Interviewer: What is the target?

Designer: An esterase from Bacteroidota, possibly just one domain of it. The site combines helical surfaces, a stretch of strand and neighbouring loops.

Interviewer: The binder is an antibody Fv, numbered sequentially along each chain.

The target sequence is: MNALCQNTLVSHLGIKVTHLAEGEVLATMPVDDRTRQPMGFLHGGASLAFAETVASIGSLLITDLEAYDIFGTQVSGNHLRSVRSGEVYARASLLHKGRSSHLWDCTISDPRGKLIASIRVVITIVKKR

The starting design is: VH: EVQLVESGGGLVQPGGSLRLSCAASGFTLSKYNMSWVRQAPGKGLEWVATIKASGGKTYYLDSVKGRFTISRDSSKNTLYLQMNSLRAEDTAVYYCAPLNGSVKDYWGQGTLVTVSS VL: DIQMTQSPSSLSASVGDRVTITCKASQNIIILLAWYQQKPGKAPKTLIYLAFFLLTGVPSRFSGSGSGTDFTLTISSLQPEDFATYFCLQFYSSRYTFGQGTKVEIK

This is the structural model for those sequences.
Amino acid sequence: MNALCQNTLVSHLGIKVTHLAEGEVLATMPVDDRTRQPMGFLHGGASLAFAETVASIGSLLITDLEAYDIFGTQVSGNHLRSVRSGEVYARASLLHKGRSSHLWDCTISDPRGKLIASIRVVITIVKKR
Amino acid sequence: EVQLVESGGGLVQPGGSLRLSCAASGFTLSKYNMSWVRQAPGKGLEWVATIKASGGKTYYLDSVKGRFTISRDSSKNTLYLQMNSLRAEDTAVYYCAPLNGSVKDYWGQGTLVTVSS
Amino acid sequence: DIQMTQSPSSLSASVGDRVTITCKASQNIIILLAWYQQKPGKAPKTLIYLAFFLLTGVPSRFSGSGSGTDFTLTISSLQPEDFATYFCLQFYSSRYTFGQGTKVEIK
Repeated sequence: MNALCQNTLVSHLGIKVTHLAEGEVLATMPVDDRTRQPMGFLHGGASLAFAETVASIGSLLITDLEAYDIFGTQVSGNHLRSVRSGEVYARASLLHKGRSSHLWDCTISDPRGKLIASIRVVITIVKKR
Repeated sequence: EVQLVESGGGLVQPGGSLRLSCAASGFTLSKYNMSWVRQAPGKGLEWVATIKASGGKTYYLDSVKGRFTISRDSSKNTLYLQMNSLRAEDTAVYYCAPLNGSVKDYWGQGTLVTVSS
Repeated sequence: DIQMTQSPSSLSASVGDRVTITCKASQNIIILLAWYQQKPGKAPKTLIYLAFFLLTGVPSRFSGSGSGTDFTLTISSLQPEDFATYFCLQFYSSRYTFGQGTKVEIK
């Protein structure tokens, strides 16, 4: 199943892509009642979903989709700072473009550039039949 | 400030040649897939050619393949379209744009190519 | 090659109307579709990328929806400045294709 089949999460979470280039994707996500955990901070799971979404979009743009499907297969992150409101910013940078996988480094930061989370995303590349 | 400026259009006879230029400022052109799009008078938009950011692979509309060549010069931050063996049906305004980038609304103003006897 | 078919080819509507324009792809393009607006005598203007994402500065009355083969551009409350021709573009294939365009006229 294509990674962008998670687009219902994208619209529900309020994710906006602000920059698309080969090997680099920038996006924003609001910190509000859609993305907060019960204590009023940005939910760590929302951050992981954000990173996977941004990396998946990046892989779509560099994959021959007529010949291949892509799937997010691993998302691993360290949550470093809490945030209560406003927006967070993702930068996904392609670290490795392999024949069967893409490795993305995704950082999530606040408006002042302070690191909120550091996340790695693996997108698996599968030949269509 | 991001800007794309097309130039090199003009009147040319069938069978002639022109080279279009698209000078970019405010961003690094080679980081994006770049395209030429044309619009014949009173008609819709037609994709003509693309050069990919990575590896520089090129793709063409079938009707221009073999006659047109898209290229770029990274040192001049400029995209080119070499048009050879021009035909009347190539008459159009030619735009350059990154098309599949999420860069802010980057279209040039276009350059008119008229192919007539 | 992937064909993009827009409907309708033209329409007339009043200020305040909800307007929908559809674009149908000849094969699954996931969400790799963009919407453009073009006013007479002007270069096209990008409205929406990736079927859904509104470009900064585009009024919130514009929205995009759909995936796979069927896509919709919606103007929730038509304004006088929205008369224009609208185009979809697929960039799923490396050989891009535009829809034929939809001309929106204000009554």

How do they meet?

Designer: All structures and binding effects here are computed predictions, not measurements. VH lies against target H19, L20, A21 and E22. VL covers target N7, V10 and I57 in the helices, V17 and L20 on the strand, and loop residues L65, E66 and K128.

Interviewer: What does VH A53Y with VL F53W do, in CDR-H2 and CDR-L2?

Designer: The pair is predicted to be tolerated, with no real gain. VH Y53 rests against target E22 as alanine does. VL W53 keeps target V10, V17 and I57, adds I15 and K16, and hydrogen-bonds to the I15 backbone. There seems to be room for larger rings, but the starting design stays.

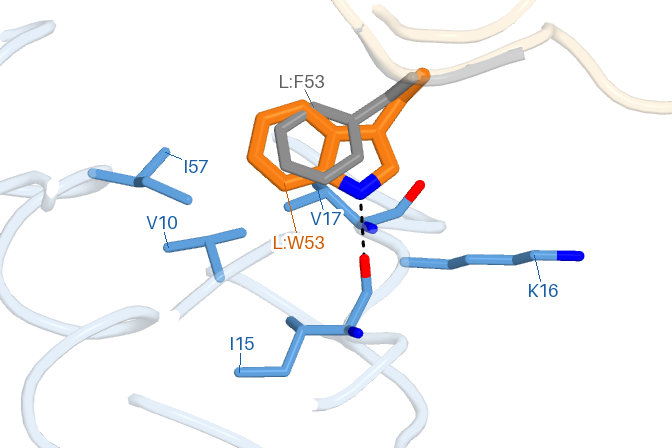
VL F53W beside target V10, I15, K16, V17 and I57, with the old side chain gray, the new one orange and target residues blue. The close-ups each come from a single predicted structure, whose polar contacts are dashed; only those that persist from model to model count as bonds in the text.

Interviewer: And VL F52Y/Y92W, in CDR-L2 and CDR-L3?

Designer: These are predicted to be harmless but no better, so neither is kept. Either ring at VL 52 touches target N7. VL W92 still covers target L65 and E66 but loses tyrosine's hydrogen bonds to K128 and the L65 backbone. A new bond from VL S93 to target E66 may compensate.

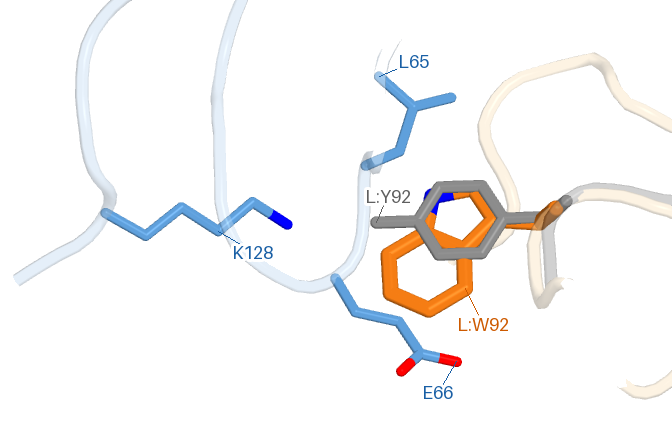
VL Y92W with target L65, E66 and K128.

Interviewer: How about VH V103N in CDR-H3 with VL I31M in CDR-L1?

Designer: This candidate is expected to be a stronger binder and becomes the best design so far. VH V103 has no consistent contact, whereas asparagine hydrogen-bonds to the target T18 backbone and touches H19. An amide suits a strand's exposed backbone. At VL 31, flexible methionine trades target N7 for hydrophobic L60, and VL S93 gains a bond to target E66. Either mutation could be responsible.

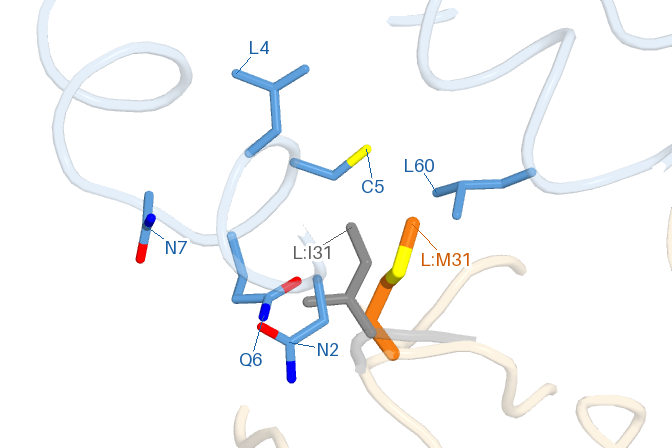
VL I31M with target L4, Q6, N7 and L60.

Interviewer: What about VL Y49T/F53V, in the framework and CDR-L2?

Designer: They are predicted to weaken binding. VL Y49 hydrogen-bonds to the target V17 backbone and leans on L20, while threonine makes no lasting contact. VL V53 keeps target V17 but loses K16. These short side chains probably cannot cover the strand as the rings do.

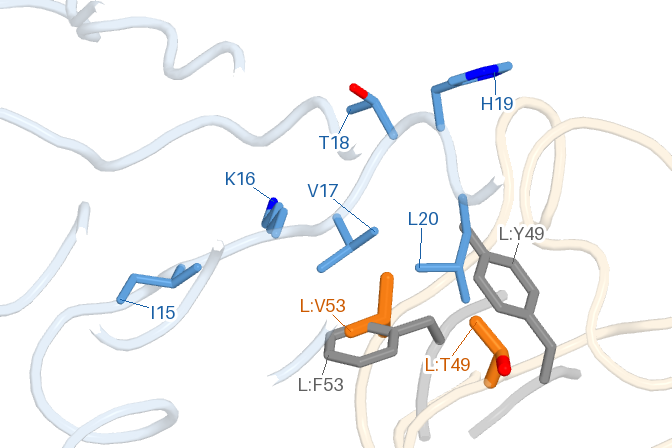
VL Y49T/F53V along target I15 through L20.

Interviewer: And VH Y32F in CDR-H1 with VL L32I in CDR-L1?

Designer: That combination is predicted to be damaging. VH Y32 sits against target A21, but phenylalanine only grazes L20 and A21. VL I32 keeps target L65 and adds L60, while VL M31 loses L60. Both mutations are conservative, yet together they may disturb a close fit.

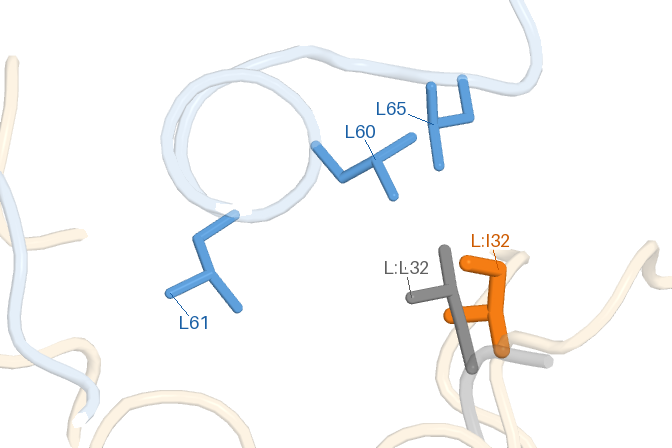
VL L32I with target L60, L61 and L65.

Interviewer: What happens with VL L50F/F53L, both in CDR-L2?

Designer: A weaker binder is expected. VL F50 extends from target L20 to I57 and L60, but VL L53 gives up target K16. VL M31 also loses target L60, and VH S54 loses its hydrogen bonds to target E22. The bulkier residue at VL 50 may shift the whole Fv.

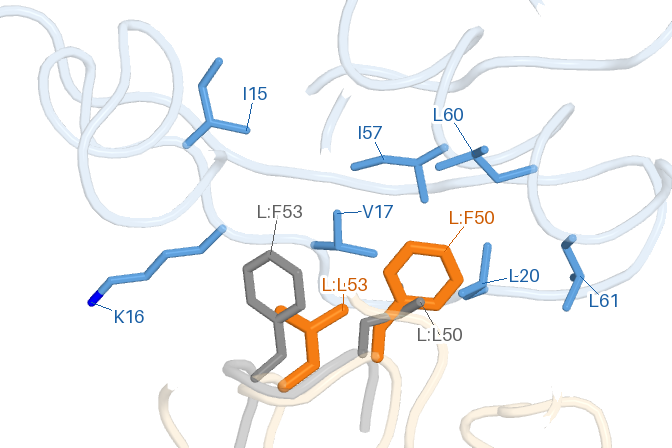
VL L50F/F53L with target K16, V17, L20, I57 and L60.

Interviewer: And VL M31V/L50P, in CDR-L1 and CDR-L2?

Designer: This is predicted to be severely harmful. The Fv has no reliable placement, so the new contacts are unknown. The pair replaces the VL side chains touching target L60 and L20, and proline may also distort its loop.

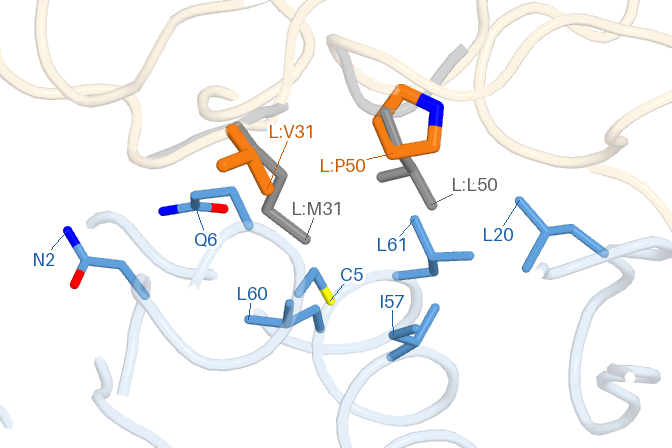
VL M31V/L50P laid onto the earlier design's pose, with target Q6, L20, I57 and L60.

Interviewer: What of VL L50N/Y92G, in CDR-L2 and CDR-L3?

Designer: They are predicted to weaken binding greatly, again leaving the binding position uncertain. Polar asparagine is a poor substitute for leucine beside target L20. Glycine has no side chain to replace tyrosine's contacts with target L65, E66 and K128. Two anchors probably go at once.

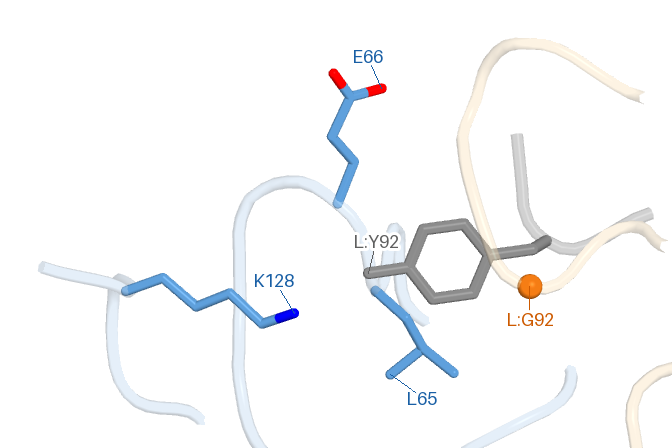
VL Y92G with target L65, E66 and K128.

Interviewer: How does VH S54T/N103I fare, in CDR-H2 and CDR-H3?

Designer: It is predicted to be harmful. VH T54 retains its backbone hydrogen bond to target E22 but loses serine's other bond to it. VH I103 touches target T18, H19 and L20, yet its side chain cannot bond to the T18 backbone. VL M31 loses target L60 too. Added hydrophobic contact apparently fails to offset these losses.

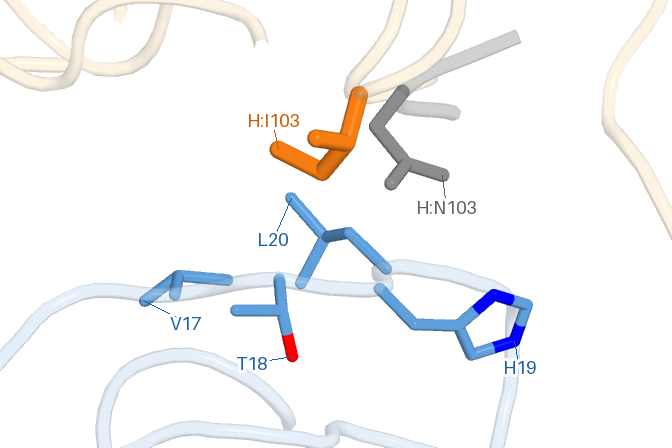
VH N103I with target V17, T18, H19 and L20.

Interviewer: And VH G101L in CDR-H3 with VL L50Y in CDR-L2?

Designer: This candidate is expected to be a weaker binder. VH G101 skims target L20 and A21, and leucine only skims L20. VL Y50 keeps target L20, adds I57 and L60, and bonds to the I57 backbone, while VL M31 loses L60. As with phenylalanine, the ring may crowd its neighbour.

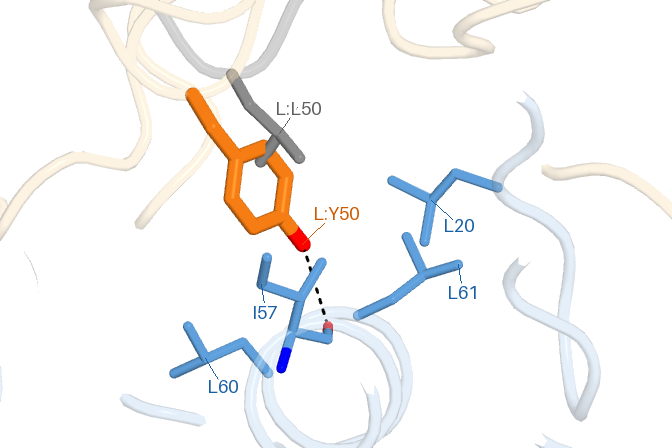
VL L50Y with target L20, I57, L60 and L61.

Interviewer: What about VL I30S/F52M, in CDR-L1 and CDR-L2?

Designer: The pair is predicted to be damaging. VL 30 swaps a faint contact with target L65 for one with M1. VL F52 has no regular partner in the best design so far, and methionine merely brushes target C5 and Q6. Further off, VH S54 loses its backbone bond to target E22. Such marginal local contacts do not explain the outcome well.

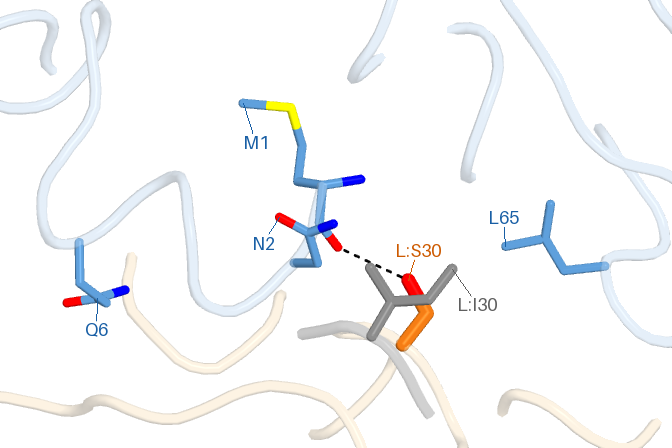
VL I30S with target M1, N2, Q6 and L65.

Interviewer: And VH S54T in CDR-H2 with VL S93R in CDR-L3?

Designer: Together they are predicted to weaken binding. This time VH T54 loses the backbone bond to target E22 and keeps the other. VL R93 lies against target E66 without serine's hydrogen bond, so opposite charges do not guarantee a salt bridge. VH N103 gains contact with target T18, but VL M31 loses target L60.

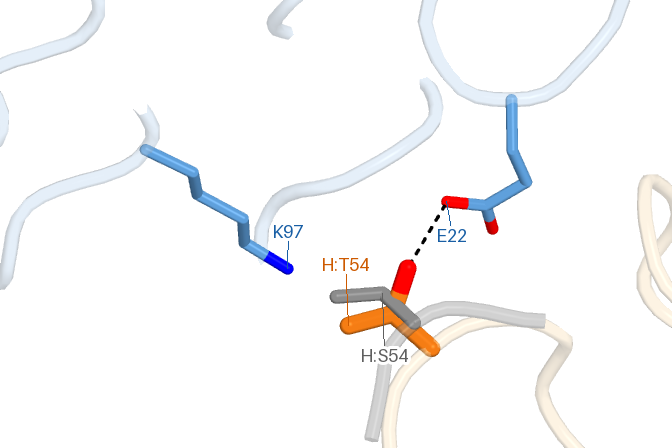
VH S54T with target E22 and K97.

Interviewer: What does VH K31W/N33Y do in CDR-H1?

Designer: It is predicted to be harmful. VH K31 makes a backbone-to-backbone hydrogen bond with target E22, which disappears as tryptophan just grazes A21 and E22. VH Y33, like asparagine, only brushes target E22 and L61, now with I62 too. VL M31 again loses target L60. The rings seem to unsettle the loop without finding a snug fit.

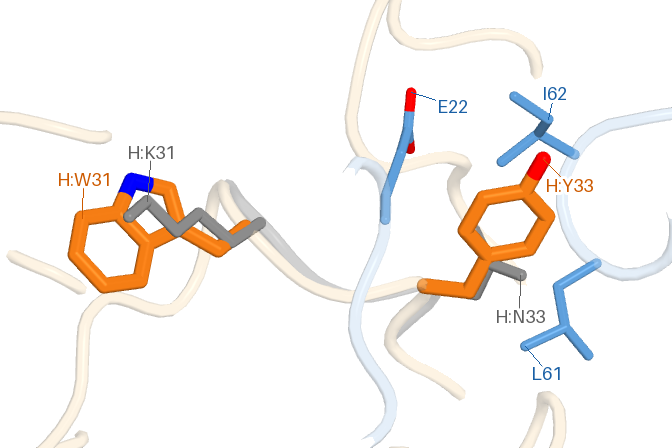
VH K31W/N33Y with target E22, L61 and I62.

Interviewer: How about VH G101I in CDR-H3 with VL F52M in CDR-L2?

Designer: This is predicted to be advantageous and is carried forward as the best design so far. VL M52 reaches target V10, a suitable hydrophobic partner, where phenylalanine makes no stable contact. VH I101, like glycine, only skims target L20, and VH N103 loses target H19. The V10 contact may help, but F52M also appears in a less favorable candidate, so its partner mutation seems to matter.

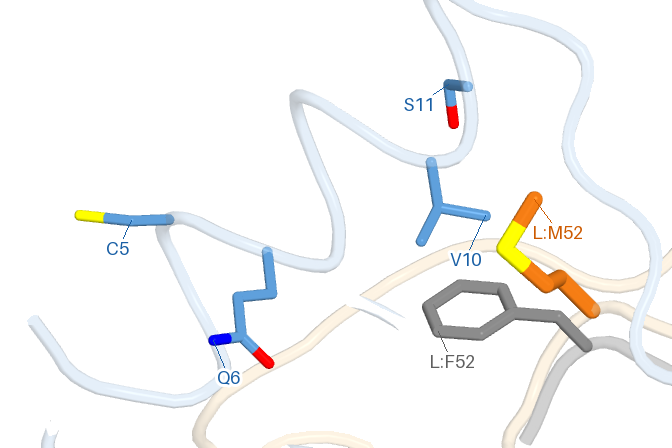
VL F52M with target C5, Q6, V10 and S11.

Interviewer: And VL L50G/S93G, in CDR-L2 and CDR-L3?

Designer: A far weaker binder is expected, with no dependable placement on the target. The glycines remove the side chains that cover target L20 and hydrogen-bond to target E66, and may loosen both loops. Every drastic loss so far involves replacing VL L50, though never alone.

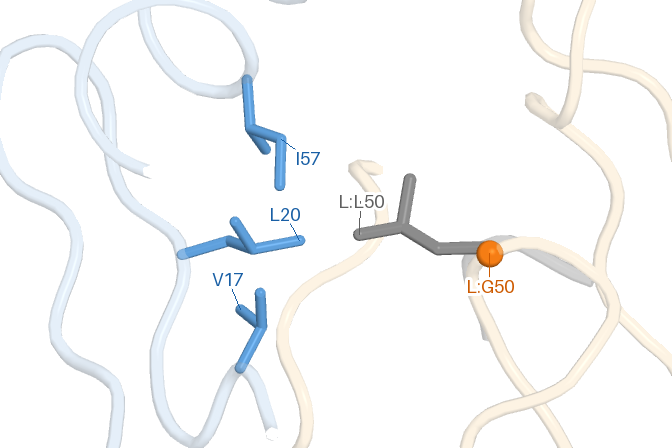
VL L50G laid onto the earlier design's pose, with target V17, L20 and I57.

Interviewer: What about VL Y49F/S93F, in the framework and CDR-L3?

Designer: These are predicted to strengthen binding, and both join the best design so far. VL F49 keeps its ring against target V17 and L20 without the bond to the V17 backbone. VL F93 trades a hydrogen bond to target E66 for contact with L65 and E66, while VL Y92 loses its bond to the L65 backbone. Nonpolar coverage appears to outweigh the lost bonds here.

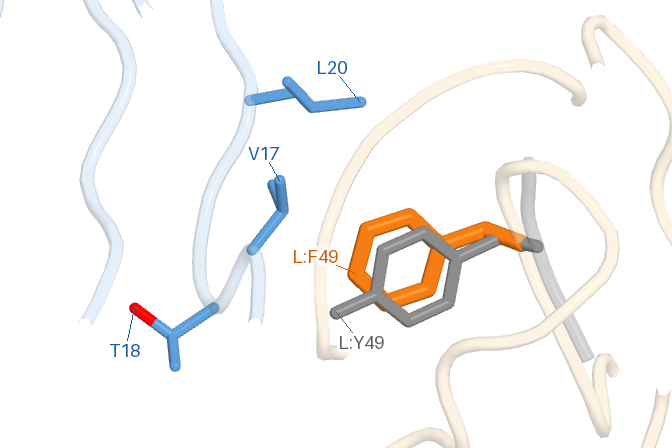
VL Y49F with target V17, T18 and L20.

Interviewer: And VH I101G in CDR-H3 with VL I30L in CDR-L1?

Designer: They are predicted to be tolerated, with little change, and are not kept. VH I101 by now rests against target L20, which glycine scarcely reaches. VL L30 keeps target A3 and L4 and adds L60, as VL L32 loses L60. The gains and losses may cancel.

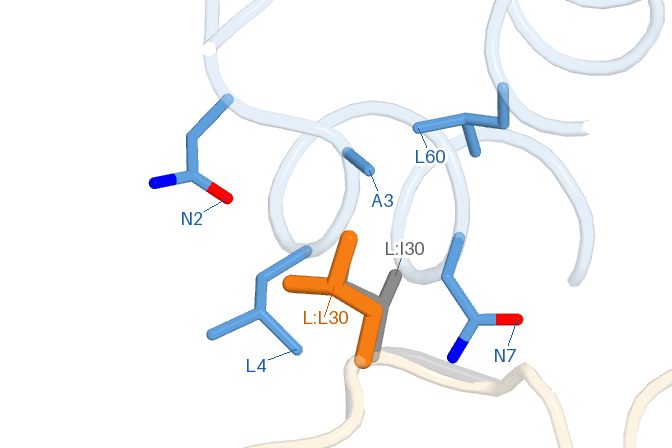
VL I30L with target A3, L4, N7 and L60.

Interviewer: Which design is best overall?

Designer: The one with VH G101I/V103N and VL I31M/Y49F/F52M/S93F. It is expected to be a much stronger binder than the start, and its interface is modelled with confidence.

Its sequence is: VH: EVQLVESGGGLVQPGGSLRLSCAASGFTLSKYNMSWVRQAPGKGLEWVATIKASGGKTYYLDSVKGRFTISRDSSKNTLYLQMNSLRAEDTAVYYCAPLNISNKDYWGQGTLVTVSS VL: DIQMTQSPSSLSASVGDRVTITCKASQNIIMLLAWYQQKPGKAPKTLIFLAMFLLTGVPSRFSGSGSGTDFTLTISSLQPEDFATYFCLQFYFSRYTFGQGTKVEIK

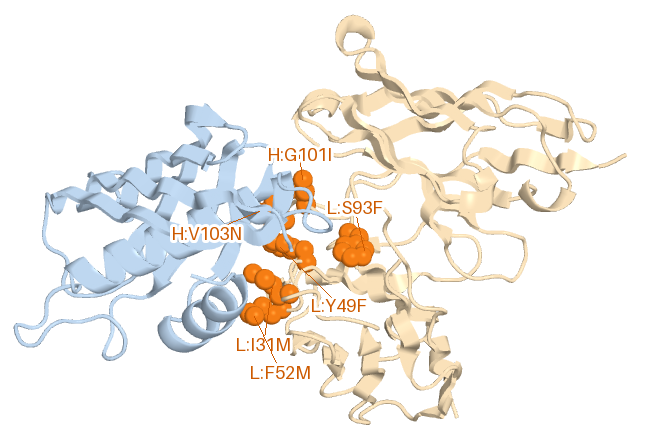
The whole final complex, with the target pale blue, the binder pale orange and side chains that differ from the start as orange spheres.

Interviewer: So what does this target want from a binder?

Designer: The predictions favor hydrophobic coverage of the strand, with polar contacts at its margins, though paired mutations leave individual credit uncertain. Around target V17 and L20, they favor leucine at VL 50 and aromatic rings at VL 49 and 53, with VH I101 alongside. On the helices, VL M52 meets target V10, and VL I30, M31 and L32 cover target A3, L4, N7, I57 and L60. Rings at VL 92 and 93 suit the target loop at L65 and E66.

For polar contacts, they favor VH N103 bonding to the target T18 backbone, and VH K31 and S54 beside target E22, with VH Y32 against target A21.

The predictions argue against smaller, polar or aromatic replacements for VL L50, shortening VL 49 and 53, glycine at VL 92 or 93, threonine at VH 54, and bulky rings at VH 31 and 33. Extra contacts look least useful when they come at the cost of existing ones.